Nanobody mutations against Tropinone reductase-like 2

The target is Tropinone reductase-like 2 from Actinomycetota, possibly a single domain of it.

Target sequence: MTEFISHRLKDRTAVITGGGSGIGLATAKRFASEGANVVIADIDPAAGEAAAAAVDGIFVKVNVTDEQEVIDLFAAAKSHYGSVDIAFNNAGISPPDDASILDTESTPGAGSRRST

Starting nanobody, numbered sequentially along the chain: QVQLVESGGGMVQPGGSLRLSCAASGFTISDNLMSWVRRAPGKGPEWVSYIFRRGSSTLYADSVKGRFTISRDNAKNTLYLQMNSLKPEDTALYYCARIAVSPNERPYWGQGTQVTVSS

Predicted complex (target, then binder):
């Protein structure tokens, strides 16, 4: 039953780069349906704000090519929700070094994309 | 040696405006993730806004979007929060914070400045 599965990520926090559209948005919705706190990171504020609203999450405008902005993204997410448990790298970035960051291998609906 | 001093709070009627300031010393605010956090009576801390290093990105709680603006003046090493269209639910002790971005850092907070919104 989907409701039983929908609590699998309760109190977990996911940061999704490129989460304003496409595979990133679909992933955001899946994580939210399973109880996760969702942070949408995207360069496009219109798409990002809409995506965040759709998942009752927060939006952060981020230029993923700027390493310091990515570091601040994860720190702000951790500060806001208390943890960052999942990182989905749809925008092609490497997550900051942090023991709480997970590979997105099991991301529903799309192949994972690892950044270099 | 790190010090954050908030000011600019006060009493204001609903619909009014205030500008909070946070003077920083012992570090450069433009090199750090900075935040405003508030604690309303009987509640735990609630983040309000963040400003990323170099001022290129900001984040706001939904409850304050469109009404509050975070900014900084690097020459004065000072963080600001412009608060417009204030509501009674904005009543809180407002803190300026430097957010830890790695396990080897600790967060820093000021003493806070009180904002009271009532008719």
């Amino acid at each position: 039953m989907t409701e039983f599965i929908s609590h699998r990520l309760k109190d977990r926090t996911a940061v999704i780069t490129g989460g304003g559209s496409g595979i990133g948005l679909a992933t955001a919705k899946r994580f939210a349906s399973e109880g996760a706190n969702v942070v949408i990171a995207d360069i496009d504020p219109a798409a990002g704000e809409a995506a965040a609203a759709a998942v009752d999450g927060i939006f952060v405008k981020v230029n993923v090519t700027d390493e310091q902005e990515v570091i601040d993204l994860f720190a702000a997410a951790k500060s806001h929700y208390g943890s960052v448990d999942i990182a989905f790298n749809n925008a092609g970035i490497s997550p900051p070094d942090d023991a709480s960051i997970l590979d997105t291998e099991s991301t529903p609906g799309a192949g994972s994309r690892r950044s270099t | 040696q790190v010090q954050l001093v908030e000011s600019g709070g006060g009493m204001v009627q609903p619909g009014g405006s205030l500008r909070l300031s946070c003077a920083a010393s012992g570090f450069t605010i433009s090199d750090n993730l900075m935040s405003w956090v508030r604690r309303a009576p009987g509640k735990g801390p609630e983040w309000v806004s963040y400003i990323f290093r170099r001022g290129s990105s900001t984040l706001y709680a939904d409850s304050v979007k469109g009404r509050f603006t975070i900014s900084r003046d690097n020459a004065k090493n000072t963080l600001y929060l412009q608060m417009n269209s204030l509501k009674p639910e904005d009543t809180a002790l407002y803190y300026c914070a430097r957010i830890a971005v790695s396990p080897n850092e600790r967060p820093y907070w000021g003493q806070g400045t009180q904002v009271t919104v009532s008719s």

All structures and binding effects here are computed predictions, with no experimental measurements behind them.

1. Problem: In the binder's CDR2, Y50 rests against target A76 and S79 and hydrogen-bonds to S79 and the H80 backbone. Binder S56 grazes target E69, and L59 lies on target I58 and V60. Would Y50→W/S56→Y/L59→V hurt binding? Solution: Yes, it's predicted to hurt. No reliable pose emerges, though losing the tyrosine hydroxyl and shortening the leucine may both matter.

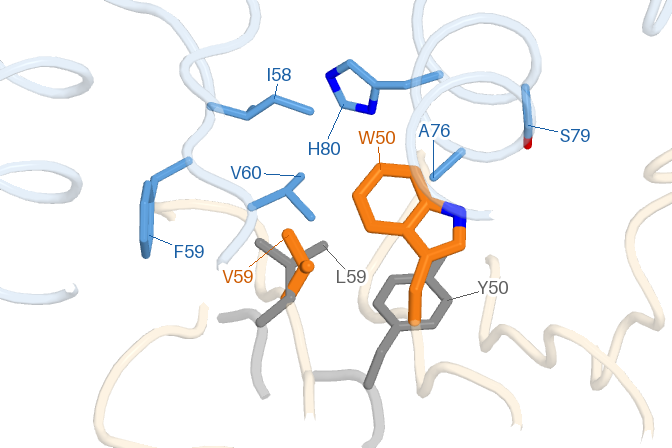
Y50→W/L59→V near target I58, V60, A76 and S79, with old side chains gray, new ones orange and target residues blue. Each close-up shows one of several predicted models, with close polar atoms joined by dashes; a bond that most other predictions lack is treated as absent in the text.

2. Problem: Binder F52 contacts target V60, D72 and L73. Binder R53 forms a salt bridge with target D72 and a hydrogen bond with Q68, while S57 bonds to the target's K61 backbone. Say whether F52→I/R53→I/S57→D hurts or helps the starting design. Solution: It is predicted to hurt badly. The new contacts are uncertain, but removing an aromatic ring and adding net negative charge probably suits this acidic patch poorly.

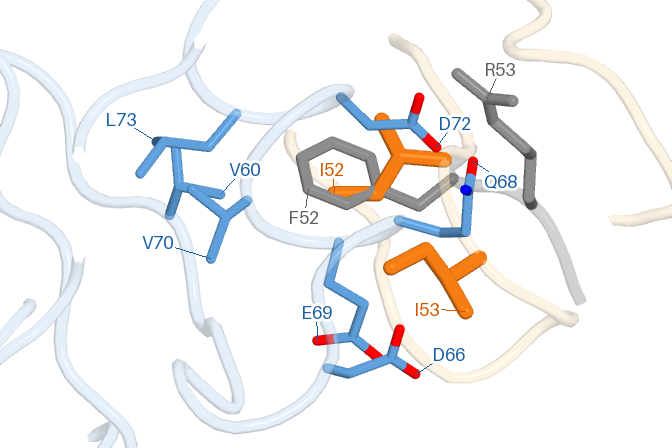
F52→I/R53→I on the earlier pose, near target V60, Q68, D72 and L73.

3. Problem: Binder L33, in CDR1, sits against D72, A75 and A76 on a target helix. Does L33→K/S56→D/L59→I reduce affinity? Solution: Yes, predicted affinity falls sharply, with no dependable pose. Lysine may fit poorly against the alanines, and aspartate may repel target E69.

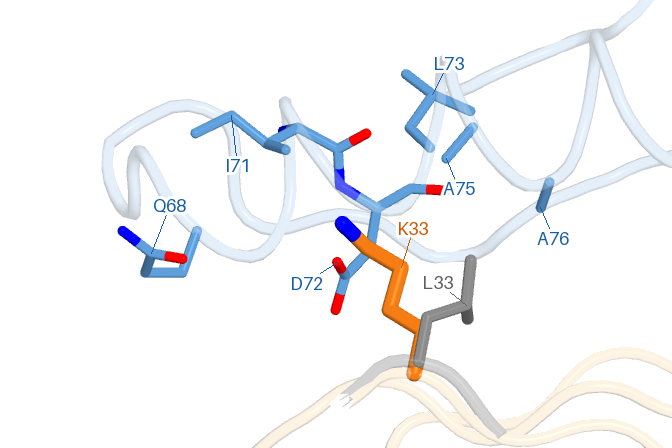
L33→K on the earlier pose, near target D72, A75 and A76.

4. Problem: Binder I99, in CDR3, only brushes target A75 and S79. Would Y50→L/L59→D/I99→S make a stronger or weaker binder? Solution: Much weaker, by prediction, so the starting design stays. Its placement is unclear, but leucine cannot supply Y50's side-chain hydrogen bonds, and aspartate likely suits the target's nonpolar I58 and V60 badly.

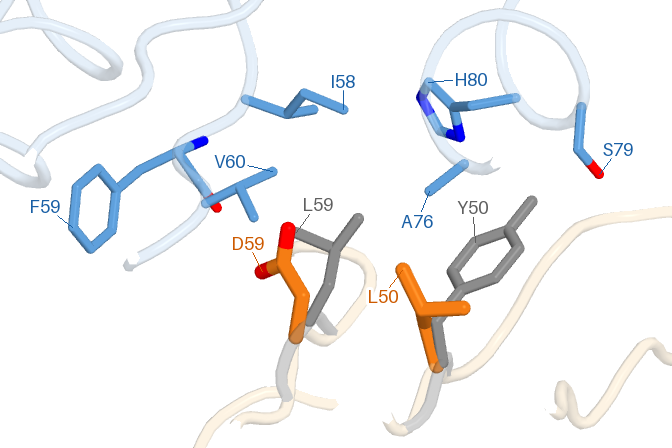
Y50→L/L59→D on the earlier pose, near target I58, V60, S79 and H80.

5. Problem: In CDR3, V101 touches target I71 and A75, while binder S102 has no lasting contact. Would V101→T/S102→T hurt binding? Solution: No, it is predicted to help, and this becomes the best design so far. T101, branched like valine, keeps the same contacts, and binder R54 now leans on target Q68 and E69. The benefit may be indirect, and neither mutation can be credited alone.

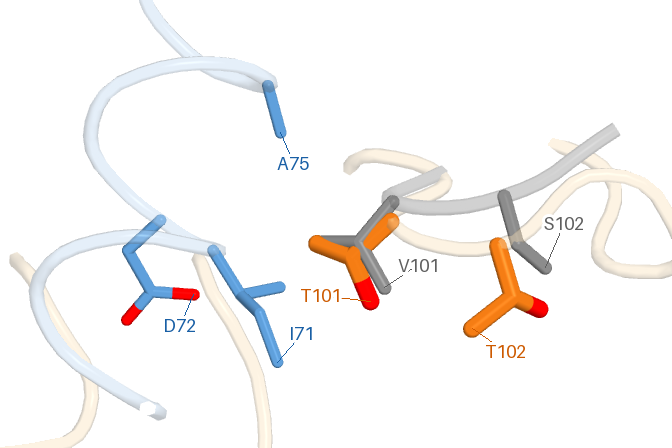
V101→T/S102→T near target I71, D72 and A75.

6. Problem: Binder R54 lies against target D66, Q68 and E69, forming a salt bridge with D66. CDR3's P107 makes no steady contact. Say whether R54→G/P107→D hurts or helps. Solution: It helps in the prediction, and both mutations are kept. Neither new residue holds onto the target, so contacts don't explain the gain, but that salt bridge appears dispensable.

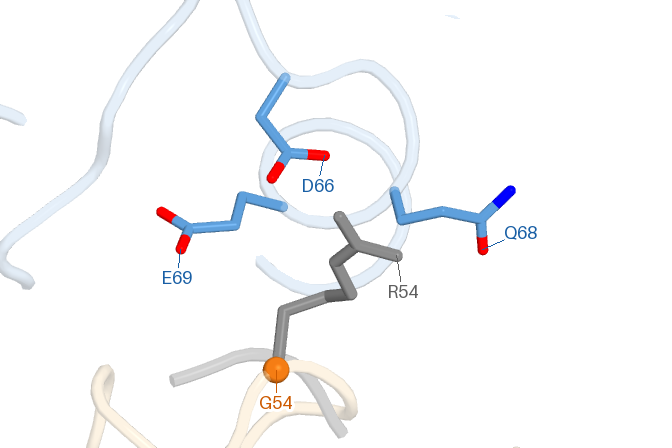
R54→G near target D66, Q68 and E69.

7. Problem: Binder Y50 still bonds to target S79 and H80, and T101 now touches just target A75. Does Y50→Q/T101→M reduce affinity? Solution: Yes, a large drop is predicted, and the pose is unresolved. Glutamine can hydrogen-bond but probably cannot replace the ring's packing, and methionine may crowd the helix.

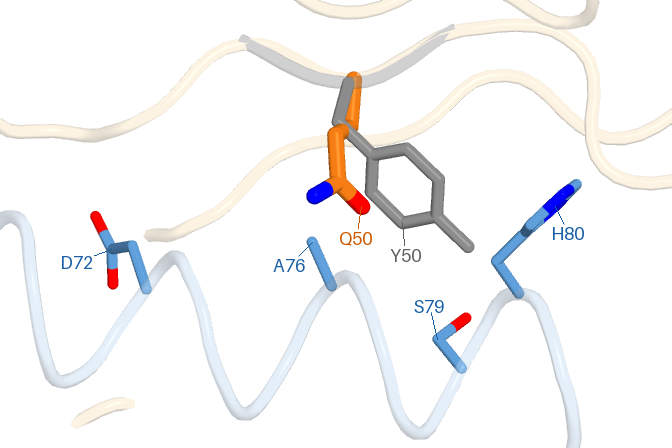
Y50→Q on the earlier pose, near target A76, S79 and H80.

8. Problem: Binder L33 and R53 both contact target D72, R53 through a salt bridge and a backbone hydrogen bond. Would L33→V/R53→E give a stronger or weaker binder? Solution: Far weaker is the prediction, with no trustworthy pose. Glutamate likely turns attraction to D72 into repulsion, and valine has less reach than leucine.

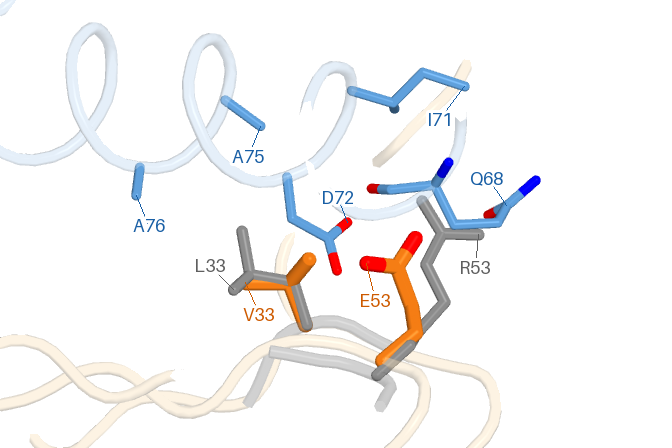
L33→V/R53→E on the earlier pose, near target Q68, D72 and A75.

9. Problem: Binder S57 hydrogen-bonds to target E69 and the K61 backbone, while binder A100 grazes target A75 and T101 rests on it. Would S57→A/A100→P/T101→P hurt binding? Solution: Yes, it's predicted to hurt greatly. The new contacts cannot be assigned, but alanine lacks serine's hydroxyl, and consecutive prolines may distort CDR3.

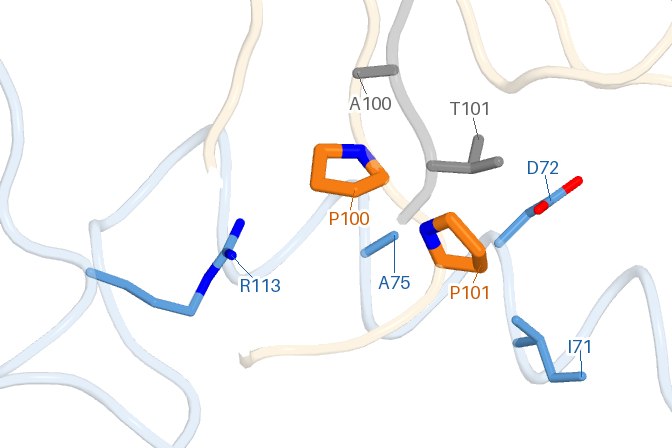
A100→P/T101→P near target I71, D72 and A75.

10. Problem: Neither E105 nor D107 in CDR3 touches the target consistently. Say whether E105→G/D107→P hurts or helps. Solution: It hurts predicted binding severely and leaves the pose uncertain. Contacts offer no explanation, and the proline merely restores the starting residue.

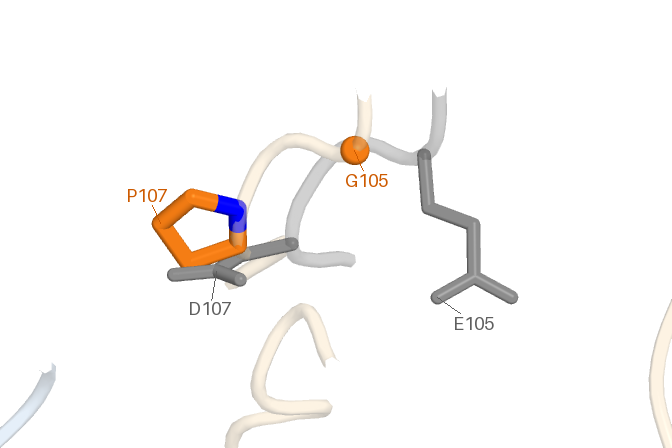
E105→G/D107→P, with no target residue close enough to draw.

11. Problem: Binder R53 pairs with target D72, and T101 meets target A75. Does R53→W/T101→I reduce affinity? Solution: Yes, computed affinity drops steeply, and no clear pose is found. Tryptophan cannot form the salt bridge, a plausible cause, though isoleucine's extra bulk may contribute.

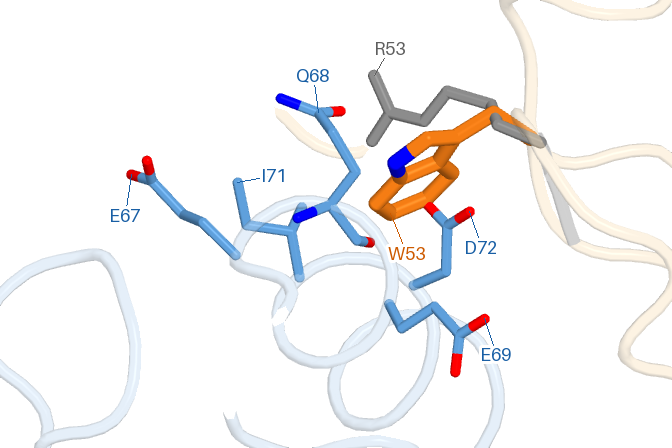
R53→W on the earlier pose, near target Q68, E69 and D72.

12. Problem: Binder Y50 and T101 lie along the target helix, and S57 bonds to target K61 and E69. Would Y50→T/S57→R/T101→L make a stronger or weaker binder? Solution: Much weaker, as modelled, with no settled placement. Threonine probably cannot reach Y50's partners, while arginine and leucine may be too large for their sites.

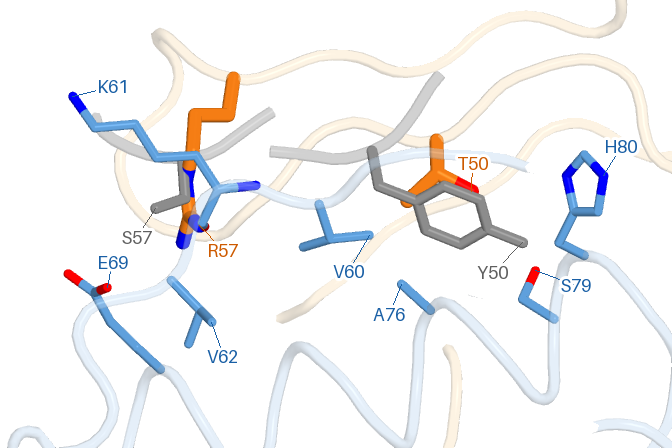
Y50→T/S57→R near target K61, E69, S79 and H80.

13. Problem: Binder S30, in CDR1, and E105 lack steady target contacts, and I99 skims target A75 and S79. Would S30→G/I99→V/E105→G hurt binding? Solution: No, no real effect is predicted, and the mutations are not kept. V99 skims the same residues, and neither glycine engages the target. E105→G is tolerated here, suggesting that design 10's loss involves D107→P or the combination.

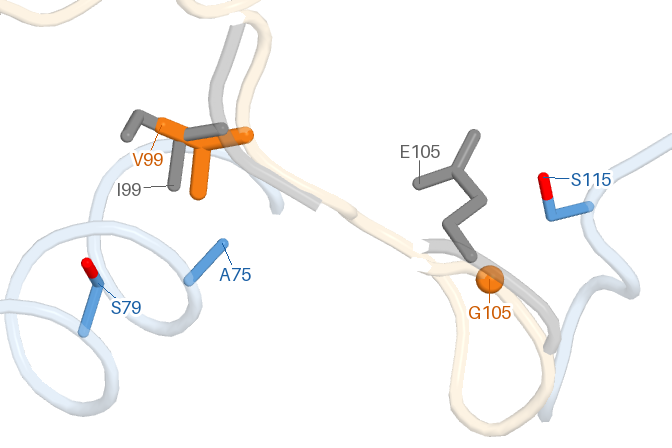
I99→V/E105→G with target A75, S79 and S115.

14. Problem: Binder Y50 covers target A76 and S79, while S56 lightly touches target E69. Say whether Y50→R/S56→T hurts or helps. Solution: It is expected to hurt a great deal. The pose is unreliable, but trading a well-packed ring for a flexible, charged chain seems the likelier cause.

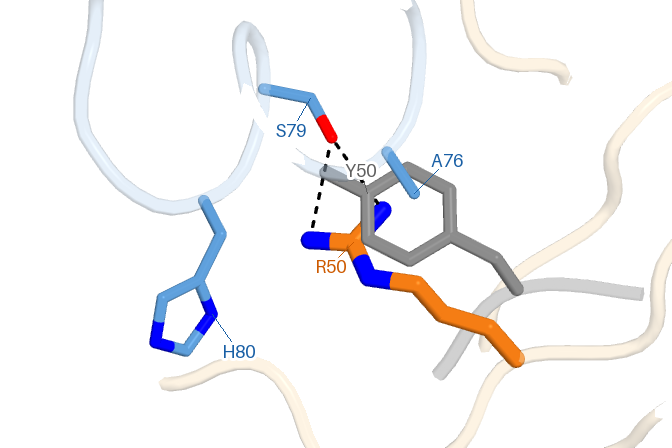
Y50→R near target A76, S79 and H80.

15. Problem: Binder S56 sits at the edge of target E69, and L59 covers I58 and V60 on a target strand. Does S56→L/L59→D reduce affinity? Solution: Yes, predicted affinity is far lower, without a convincing pose. As in design 4, burying a charge against nonpolar side chains is probably costly, though neither design isolates it.

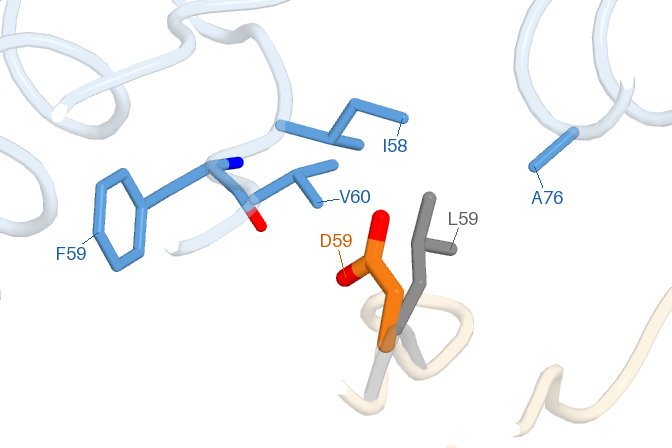
L59→D on the earlier pose, near target I58, V60 and A76.

16. Problem: Binder Y50 hydrogen-bonds to target S79 and H80, and S57 to target K61 and E69. Would Y50→H/S57→I give a stronger or weaker binder? Solution: Weaker, by prediction. H50 keeps only the packing against target A76, and I57 simply rests on target E69. The salt bridge from framework K65 to target E49 also disappears. These lost polar contacts likely outweigh any relief from separating binder D62 and the like-charged target D56.

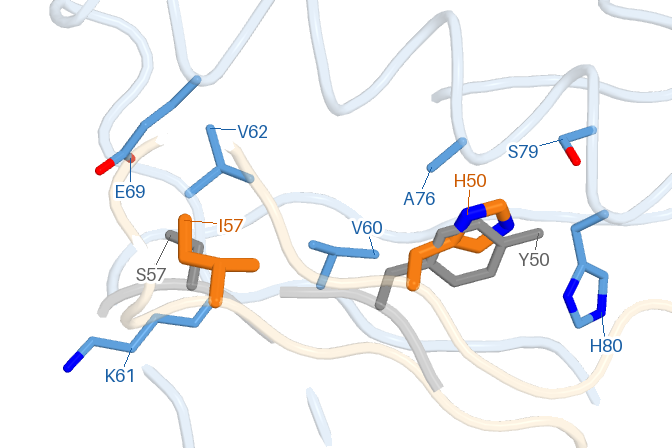
Y50→H/S57→I near target K61, E69, A76 and S79.

17. Problem: Binder L33 and T101 both press on target A75. Would L33→Y/T101→R hurt binding? Solution: Yes, it's predicted to hurt heavily. The new contacts are unknown, but both larger side chains may lack room against the helix.

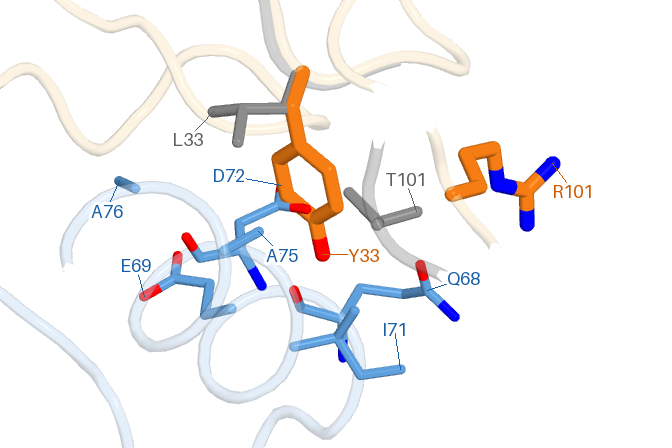
L33→Y/T101→R on the earlier pose, near target I71, D72, A75 and A76.

18. Problem: Binder L33 fits against target D72, A75 and A76, and S57 bonds to target K61 and E69. Say whether L33→Y/S57→R hurts or helps. Solution: It hurts modelled binding badly, leaving no firm pose. Crowding is plausible at either site, even though arginine might be attracted to E69.

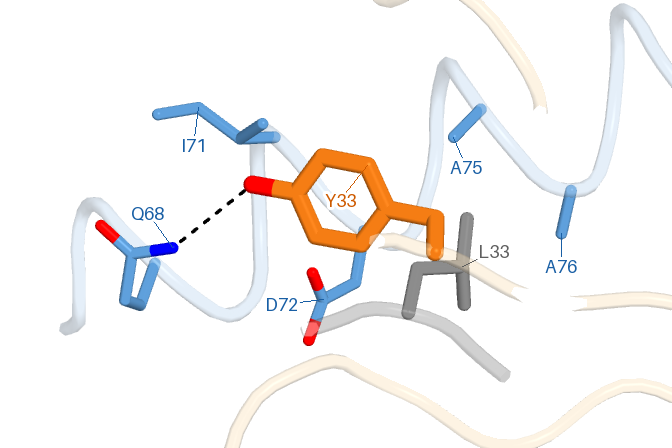
L33→Y near target D72, A75 and A76.

19. Problem: Binder I29, in CDR1, and N104, in CDR3, make no lasting target contact, and I99 grazes target A75 and S79. Does I29→F/I99→V/N104→G reduce affinity? Solution: No, it raises predicted affinity over the best design so far and is kept. V99 still only grazes, and F29 and G104 do not engage the target. Elsewhere, binder F52, R53 and L59 gain packing on target E69, Q68 and H80 respectively, while F52 leaves target A76 and S57 loses its bond to target E69. The loops may settle differently, with no single mutation shown to be responsible.

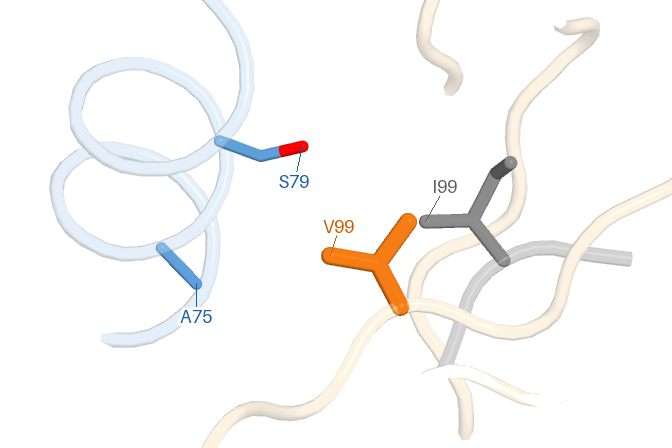
I99→V near target A75 and S79.

Design 19 is the best overall, carrying I29→F/R54→G/I99→V/V101→T/S102→T/N104→G/P107→D. It is predicted to bind far better than the start, with moderate confidence in its interface.

Final sequence: QVQLVESGGGMVQPGGSLRLSCAASGFTFSDNLMSWVRRAPGKGPEWVSYIFRGGSSTLYADSVKGRFTISRDNAKNTLYLQMNSLKPEDTALYYCARVATTPGERDYWGQGTQVTVSS

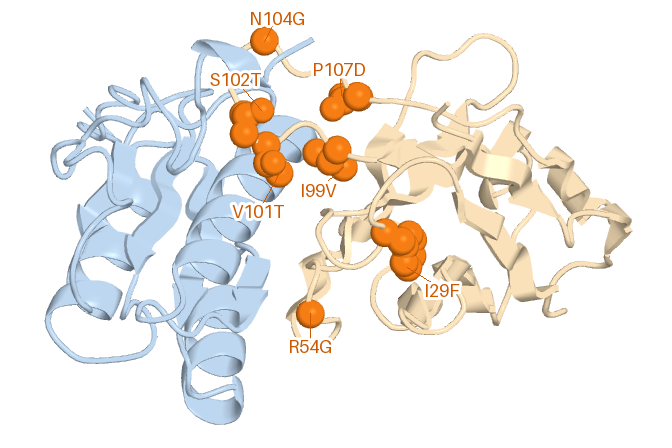
The final complex, with the target pale blue, the binder pale orange and side chains that differ from the start as orange spheres.

The predictions favor a binder that spans the target's Q68–H80 helix and the neighboring I58–K61 strand, mainly through CDR2. On the binder, that means a tyrosine at 50 to pack and hydrogen-bond at the helix end, an aromatic ring at 52, and an arginine at 53 to pair with target D72. They also favor leucines at 33 and 59 for nonpolar packing, a small hydrogen-bond partner at 57, and a compact, branched residue at 101. Because the mutations come in groups, these preferences are inferences.

The predictions discourage charge at binder positions 33 and 59, extra bulk at 33, 57 and 101, and replacing Y50 or R53. The predicted gains come from preserving this core while changing the surrounding loop residues, many of which scarcely meet the target.